Engineer: The target is a bacterial acyl-CoA thioesterase, or possibly one domain of it: MITAEITVTAQFYDLDPMQVVWHGNYPRFLEEARCALLNLIGYNYVEMEQSGYLWPIVDMRLKYVRPIRFAQTVTVEAKLVEYENRLRVDYRIRDQATGEVLTKASTIQLAVAAKTQELCIECPAALVDRVKRLLP

The starting nanobody, numbered sequentially along its chain, is: QVQLVESGGGLVQPGGSLRLSCVDSRSLGDNIIRNWYRQAPGKERELVAALGLGDVTMYADSVKGRFTISRDNAKNTVYLQMRDLKPEDTAVYYCNLHDALDPDFNPWGQGTQVTVSS

Modelled complex:
Amino acid sequence: MITAEITVTAQFYDLDPMQVVWHGNYPRFLEEARCALLNLIGYNYVEMEQSGYLWPIVDMRLKYVRPIRFAQTVTVEAKLVEYENRLRVDYRIRDQATGEVLTKASTIQLAVAAKTQELCIECPAALVDRVKRLLP
Amino acid sequence: QVQLVESGGGLVQPGGSLRLSCVDSRSLGDNIIRNWYRQAPGKERELVAALGLGDVTMYADSVKGRFTISRDNAKNTVYLQMRDLKPEDTAVYYCNLHDALDPDFNPWGQGTQVTVSS
């Protein structure tokens, strides 16, 4: 299974008045993990642009199971779950020390042809072929 | 034409260590994804480790914590450090490269045998 992981330590500027990470900062953590996953595949922003496709996020879901606190170090795992018709990534944020799941998330991206601005019903070969090189 | 040459395989006892090397005949940039695969007799080839762009790593669950992929660009070499070897690790190990910006660049090495046996 294709996965990548990053580490994030919550900073004072990530917090809200409740002294936990503000719910609006989580997409930034997800994006960093997604970029690590895409670098593993070899299809991050530079390669996407070269291939002639745009990849807007069309759906994002987060479930805040437990808060992330100041100075807490967490791991953010991105797992590639769909790649043929849409680009779906599932995420888990865990306490680094205990492995406890703090956040569950998912994103869906669709391909848009850059020249025509038309939505692709299926993912282009540029993504699919690169993913398949990493699969058994 | 690119040639990949694997080395460092051999016979080792369970619990032992080996370091595989894969030398590319030409200088490689930062756009290269570097992979180690293995194939045991009668089984399908499987990805063991990958070193992606920005040195992001991925490992098969069966080797996580025991194997480490790395590179030395000055030597045009990718490594697989294998520790705590088990009989299940017995296979031919293959080096494979992909250029993220040139999909047709996908060379394979000839393979190096690793045998873990008492």
């Amino acid at each position: 299974m294709i996965t990548a992981e990053i580490t994030v330590t919550a900073q004072f500027y990530d917090l809200d008045p409740m002294q936990v990470v503000w719910h609006g900062n989580y997409p930034r953590f997800l994006e960093e993990a997604r970029c690590a996953l895409l670098n593993l595949i070899g299809y991050n922003y530079v390669e996407m642009e070269q291939s002639g496709y745009l990849w807007p996020i069309v759906d994002m879901r987060l479930k805040y199971v437990r808060p992330i606190r100041f100075a807490q170090t967490v791991t953010v795992e991105a797992k590639l779950v769909e790649y043929e018709n849409r680009l779906r990534v599932d995420y888990r944020i865990r306490d680094q020390a205990t492995g406890e799941v703090l956040t569950k998330a998912s994103t869906i991206q669709l391909a848009v042809a850059a020249k025509t601005q038309e939505l692709c019903i299926e993912c282009p070969a540029a993504l699919v072929d690169r993913v398949k090189r990493l699969l058994p | 034409q690119v040639q990949l040459v694997e080395s460092g395989g051999g016979l080792v006892q369970p619990g032992g260590s080996l370091r595989l090397s894969c030398v590319d005949s030409r200088s490689l940039g930062d756009n290269i994804i570097r992979n180690w695969y293995r194939q045991a007799p009668g089984k399908e080839r499987e990805l063991v480790a990958a070193l992606g762009l920005g040195d992001v790593t991925m490992y098969a669950d069966s080797v996580k914590g025991r194997f480490t992929i790395s590179r030395d660009n000055a030597k045009n070499t990718v490594y697989l450090q294998m520790r705590d070897l088990k009989p299940e690790d017995t296979a031919v190990y293959y080096c494979n490269l992909h250029d993220a910006l040139d999909p047709d660049f996908n060379p394979w090495g000839q393979g190096t045998q690793v045998t873990v046996s008492s």

Analyst: All structures and outcomes here are computed rather than measured, with each substitution's effect inferred from a prediction of the complex.

Engineer: What does L53→F do in the nanobody's CDR2?

Analyst: It is predicted to be severely damaging. L53 lies against the target's N39 and G42 and forms a backbone-to-backbone hydrogen bond with N39. Phenylalanine leaves the binder without a reliable placement, perhaps because its rigid ring cannot fit so close to the target's backbone.

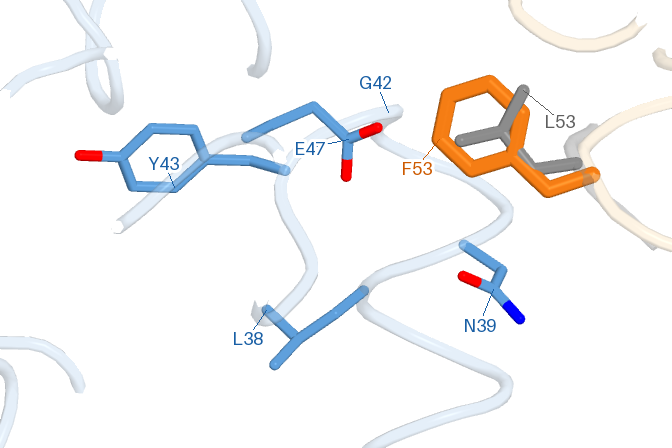
L53→F overlaid on the earlier pose near N39 and G42, with the old side chain gray, the new one orange and target residues blue. Here and below, any dashes link polar atoms that lie close in one sampled model; the text counts only contacts that most of the models share.

Engineer: And G52→Q, next door?

Analyst: The modelled interaction gets much weaker. G52 only grazes the target's helical N39 and L40, and with glutamine no convincing complex emerges. There may be no room for a side chain, or the loop may need glycine's flexibility.

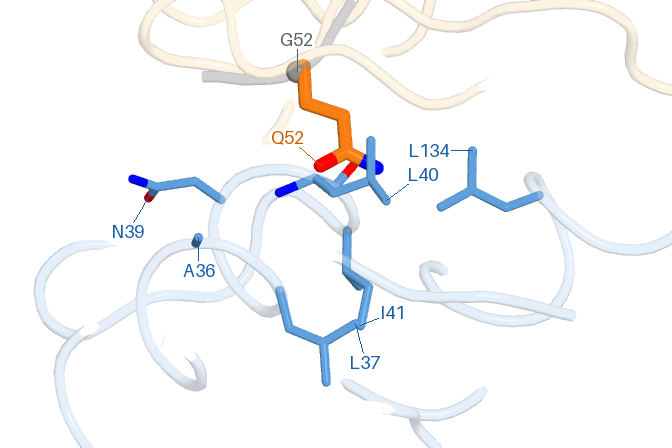
G52→Q superimposed on the earlier pose, beside target N39 and L40.

Engineer: How does A100→V fare in CDR3?

Analyst: It is predicted to diminish binding. Valine keeps alanine's contacts with target G42 and E47 and its backbone hydrogen bond to R130. However, the binder's neighbouring L101 loses hold of E47 and Q50, suggesting that the branched side chain displaces the loop.

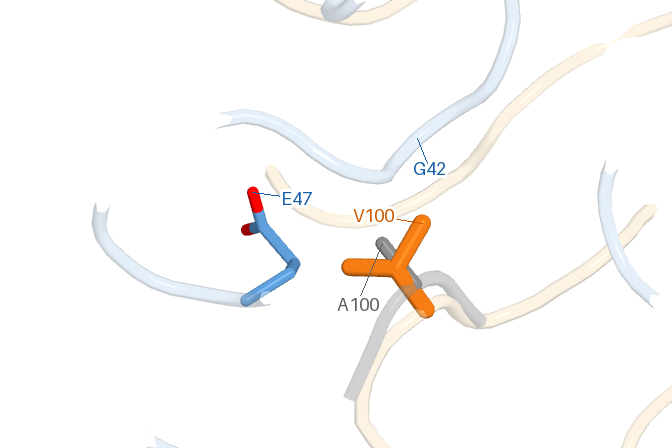
A100→V with target G42 and E47.

Engineer: What about L101→P?

Analyst: The modelled interaction gets weaker. Leucine rests against the target's helical E47 and Q50, whereas proline merely brushes R130. The lost contacts may matter, as may the constraint proline puts on the backbone.

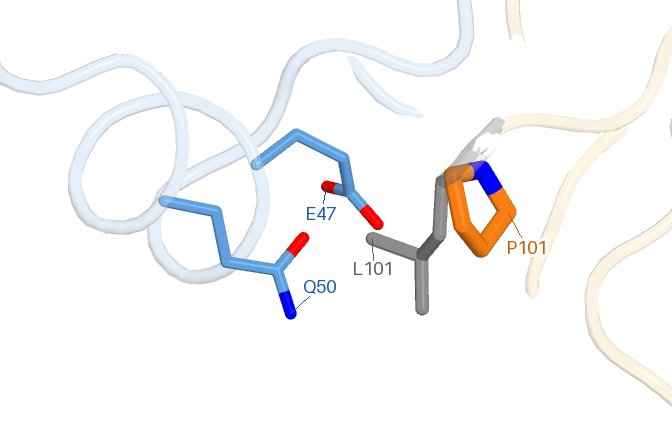
L101→P with target E47 and Q50.

Engineer: Back in CDR2, what happens with V56→L?

Analyst: Predicted binding falls sharply. Valine sits against A36 and L40, a hydrophobic patch on a target helix. Leucine is also hydrophobic, yet the binder's position becomes uncertain, so the longer side chain probably overfills the space.

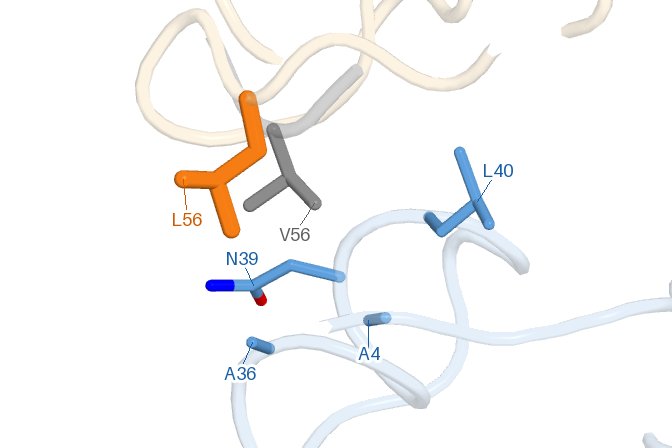
V56→L overlaid on the earlier pose, near target A36 and L40.

Engineer: The next round pairs H98→T + P103→L in CDR3. What comes of it?

Analyst: The pair is predicted to be advantageous and becomes the running best. Threonine touches target R133, as histidine did. Leucine keeps proline's backbone hydrogen bond to R133 and adds contact with R130, whose long carbon stem can suit a hydrophobic partner. The binder's N106 also gains contact and a hydrogen bond with R133. Since the substitutions arrive together, neither can take the credit alone.

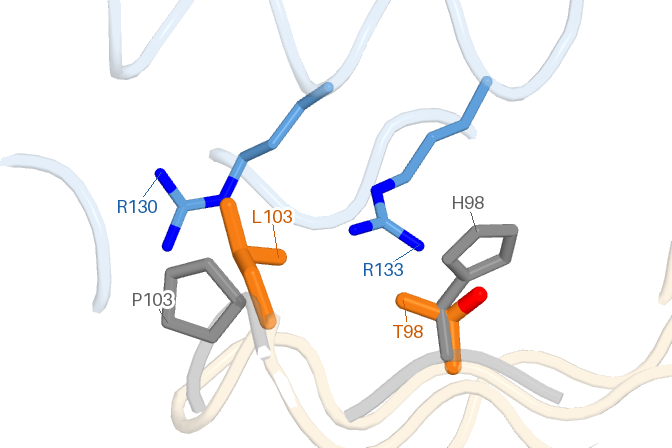
H98→T + P103→L with target R130 and R133.

Engineer: On that background, what does L53→P do?

Analyst: It is predicted to be highly damaging. Leucine's contacts with target N39 and G42 give way to an unresolved binding arrangement. Proline is shorter and lacks a backbone NH, so it could disrupt both the packing and the backbone hydrogen bond to N39.

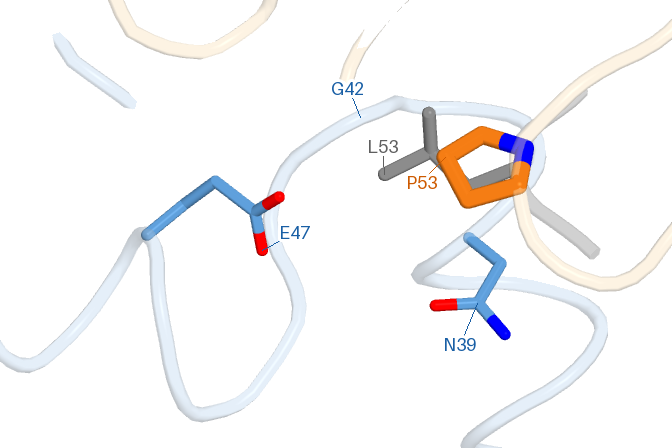
L53→P with target N39 and G42.

Engineer: And I33→H in CDR1?

Analyst: The modelled interaction weakens greatly. Isoleucine skims the target from N39 to G42, where a helix gives way to a loop. With histidine the binder finds no dependable orientation, possibly because a flat, polar ring fits that spot poorly.

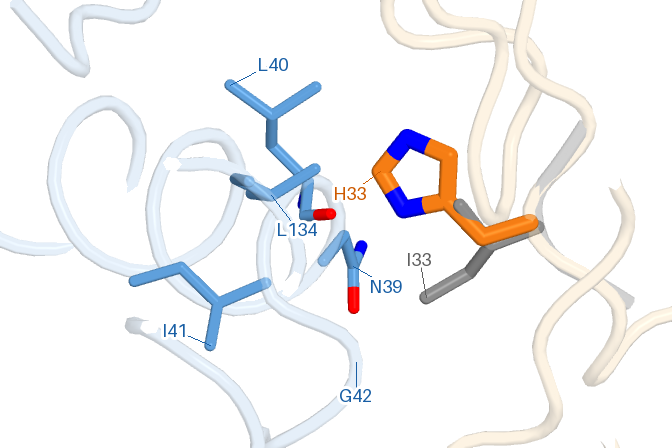
I33→H superimposed on the earlier pose, beside target N39, L40, I41 and G42.

Engineer: How about M58→S in CDR2?

Analyst: It is predicted to diminish binding substantially. Methionine spans the target's I2 and L40. Serine still touches L40 and hydrogen-bonds to the backbone of T3, but loses I2. Elsewhere, the binder's L103 gains contact with R133 while N106 loses its hydrogen bond there. A small polar group seems a poor replacement for a long hydrophobic one here.

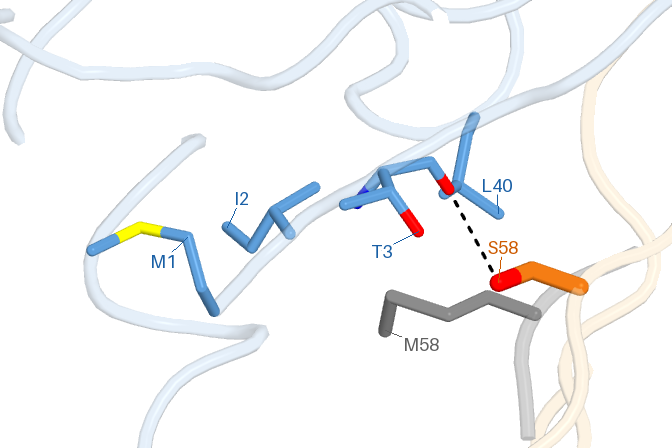
M58→S with target I2, T3 and L40.

Engineer: What does V56→M give?

Analyst: A much weaker modelled interaction. Valine's fit against target A36 and L40 is replaced by no trustworthy arrangement. Methionine is flexible but, like leucine, longer than valine, which supports the idea of a size limit.

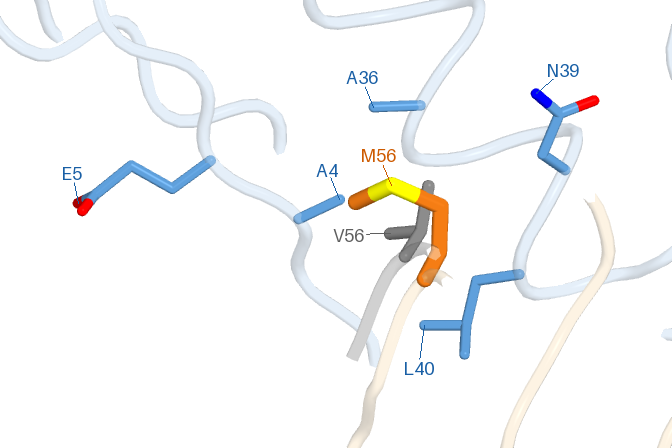
V56→M with target A36 and L40.

Engineer: And L53→V?

Analyst: It is predicted to be damaging, though the complex still forms in the model. Valine keeps the contact and backbone hydrogen bond with target N39 but no longer reaches G42. The binder's L101 also loses Q50, while L103 picks up R133. Taken with phenylalanine and proline, this suggests leucine has the length and shape this site prefers.

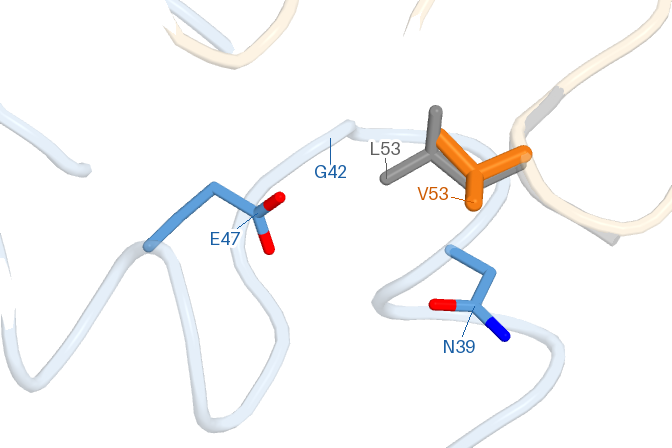
L53→V with target N39 and G42.

Engineer: What follows from I33→L?

Analyst: It is predicted to boost binding, and joins the running best. Where isoleucine only skimmed the surface, leucine settles against target G42. The two are the same size, so moving the branch away from the backbone probably allows a closer fit.

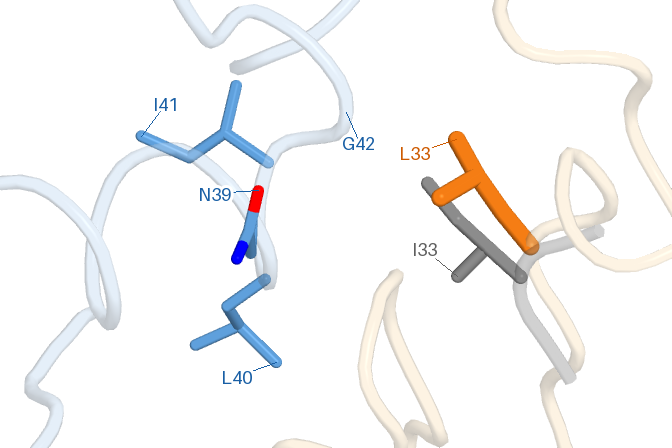
I33→L with target N39, L40, I41 and G42.

Engineer: Position 98 now holds threonine. What about T98→L?

Analyst: The modelled interaction gets stronger, so this substitution is carried forward too. In the running best going into this round, threonine both touches and hydrogen-bonds to target R133. Leucine keeps only the packing, and the binder's A100 loses contact with G42. Those losses don't explain the gain, though leucine may cover the arginine's carbon stem better.

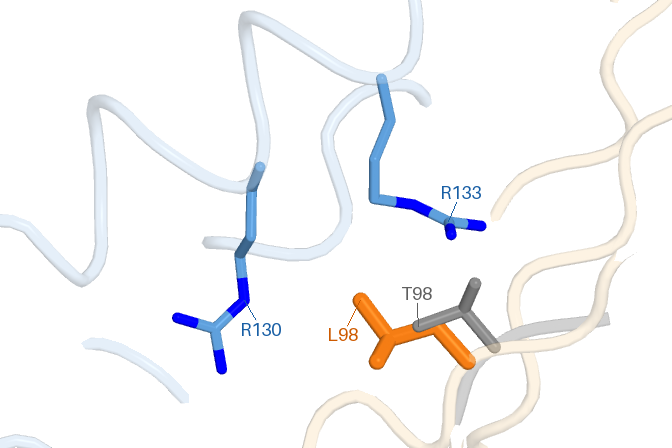
T98→L with target R130 and R133.

Engineer: How does N35→F in CDR1 turn out?

Analyst: Predicted binding is diminished. Asparagine is only marginally in contact with target R133 and L134, and phenylalanine presses against both. But the binder's L33, which by now also touches I41, loses that contact. The ring may gain its own contacts at the expense of the surrounding fit.

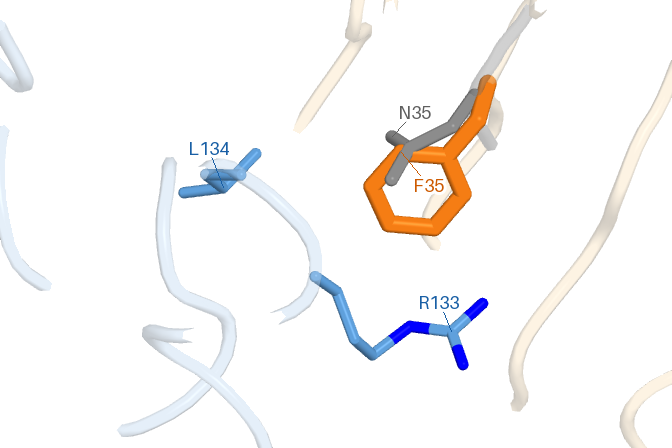
N35→F with target R133 and L134.

Engineer: What about L98→I + L101→N?

Analyst: The pair is predicted to be tolerated, with little net change, so the running best stays. Isoleucine maintains contact with target R133. Asparagine only grazes E47 and Q50, giving up leucine's packing and a backbone hydrogen bond to Q50.

Elsewhere, the binder's Y37 gains a hydrogen bond to the backbone of L134, V56 reaches N39, and A100 trades E47 for G42, while N96 loses a hydrogen bond to R133. These shifts may cancel out, and the two substitutions' effects cannot be separated.

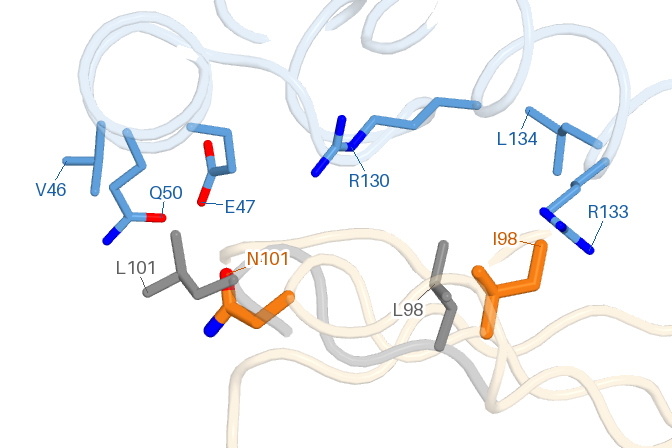
L98→I + L101→N with target E47, Q50 and R133.

Engineer: And T57→G + A100→Y, in CDR2 and CDR3?

Analyst: Together they are predicted to be very damaging. T57 lightly touches target L40, while A100 contacts E47 and hydrogen-bonds to R130 through its backbone. The variant has no credible docking arrangement. Tyrosine may crowd a site where even valine was unfavorable, but glycine could also loosen CDR2, so the cause is uncertain.

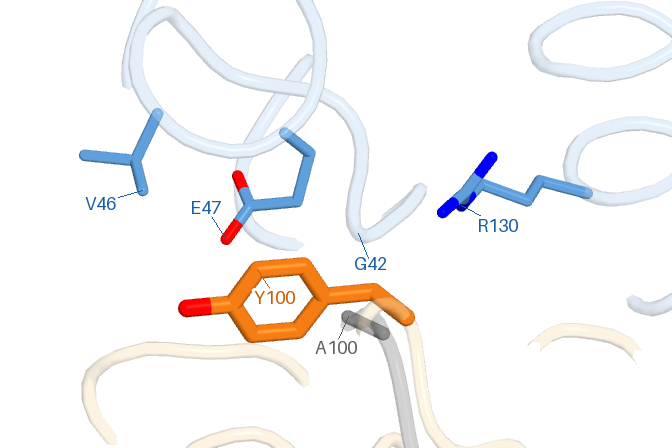
A100→Y overlaid on the earlier pose, near target G42, V46, E47 and R130.

Engineer: What does L33→F do?

Analyst: The modelled interaction becomes far weaker. Leucine nestles against target I41 and G42, whereas phenylalanine leaves the binding geometry undetermined. Histidine fared similarly, so ring shape, more than polarity, seems to be the difficulty.

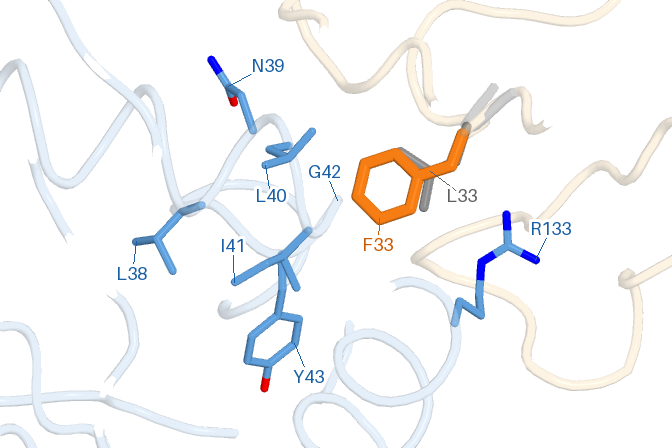
L33→F superimposed on the earlier pose, beside target I41 and G42.

Engineer: Which design comes out best overall?

Analyst: The one carrying I33→L + H98→L + P103→L, with position 98 reached by way of threonine. Its modelled interaction is much stronger than the starting design's, and its interface is predicted with confidence.

Its sequence is: QVQLVESGGGLVQPGGSLRLSCVDSRSLGDNILRNWYRQAPGKERELVAALGLGDVTMYADSVKGRFTISRDNAKNTVYLQMRDLKPEDTAVYYCNLLDALDLDFNPWGQGTQVTVSS

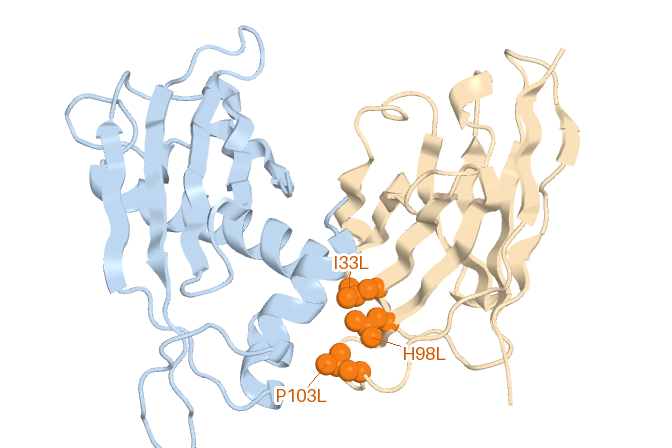
The final complex, with the target pale blue, the binder pale orange and side chains that differ from the start as orange spheres.

Engineer: So what does this target want from a binder?

Analyst: The predictions favor closely fitted, non-aromatic hydrophobic side chains around the target's A36 to G42. That means leucine at binder position 33 against I41 and G42, leucine at 53 with its backbone bond to N39, and a compact valine at 56 against A36 and L40. They also favor glycine at 52 and a long methionine at 58, reaching I2, L40 and L134.

At the target's R130 and R133, they favor hydrophobic packing alongside hydrogen bonds. The binder's L98 and L103 lie against the arginines, N96 and N106 bond to R133, and a small A100 bonds to R130 through its backbone. In the framework, Y37 bonds to the backbone of R133 and L47 contacts L134, though neither is varied here. L101 covers E47 and Q50, but may be more replaceable.

The predictions argue against rings at binder positions 33, 35 and 53, proline at 53 or 101, extra bulk at 52, 56 or 100, and shorter side chains at 53 or 58.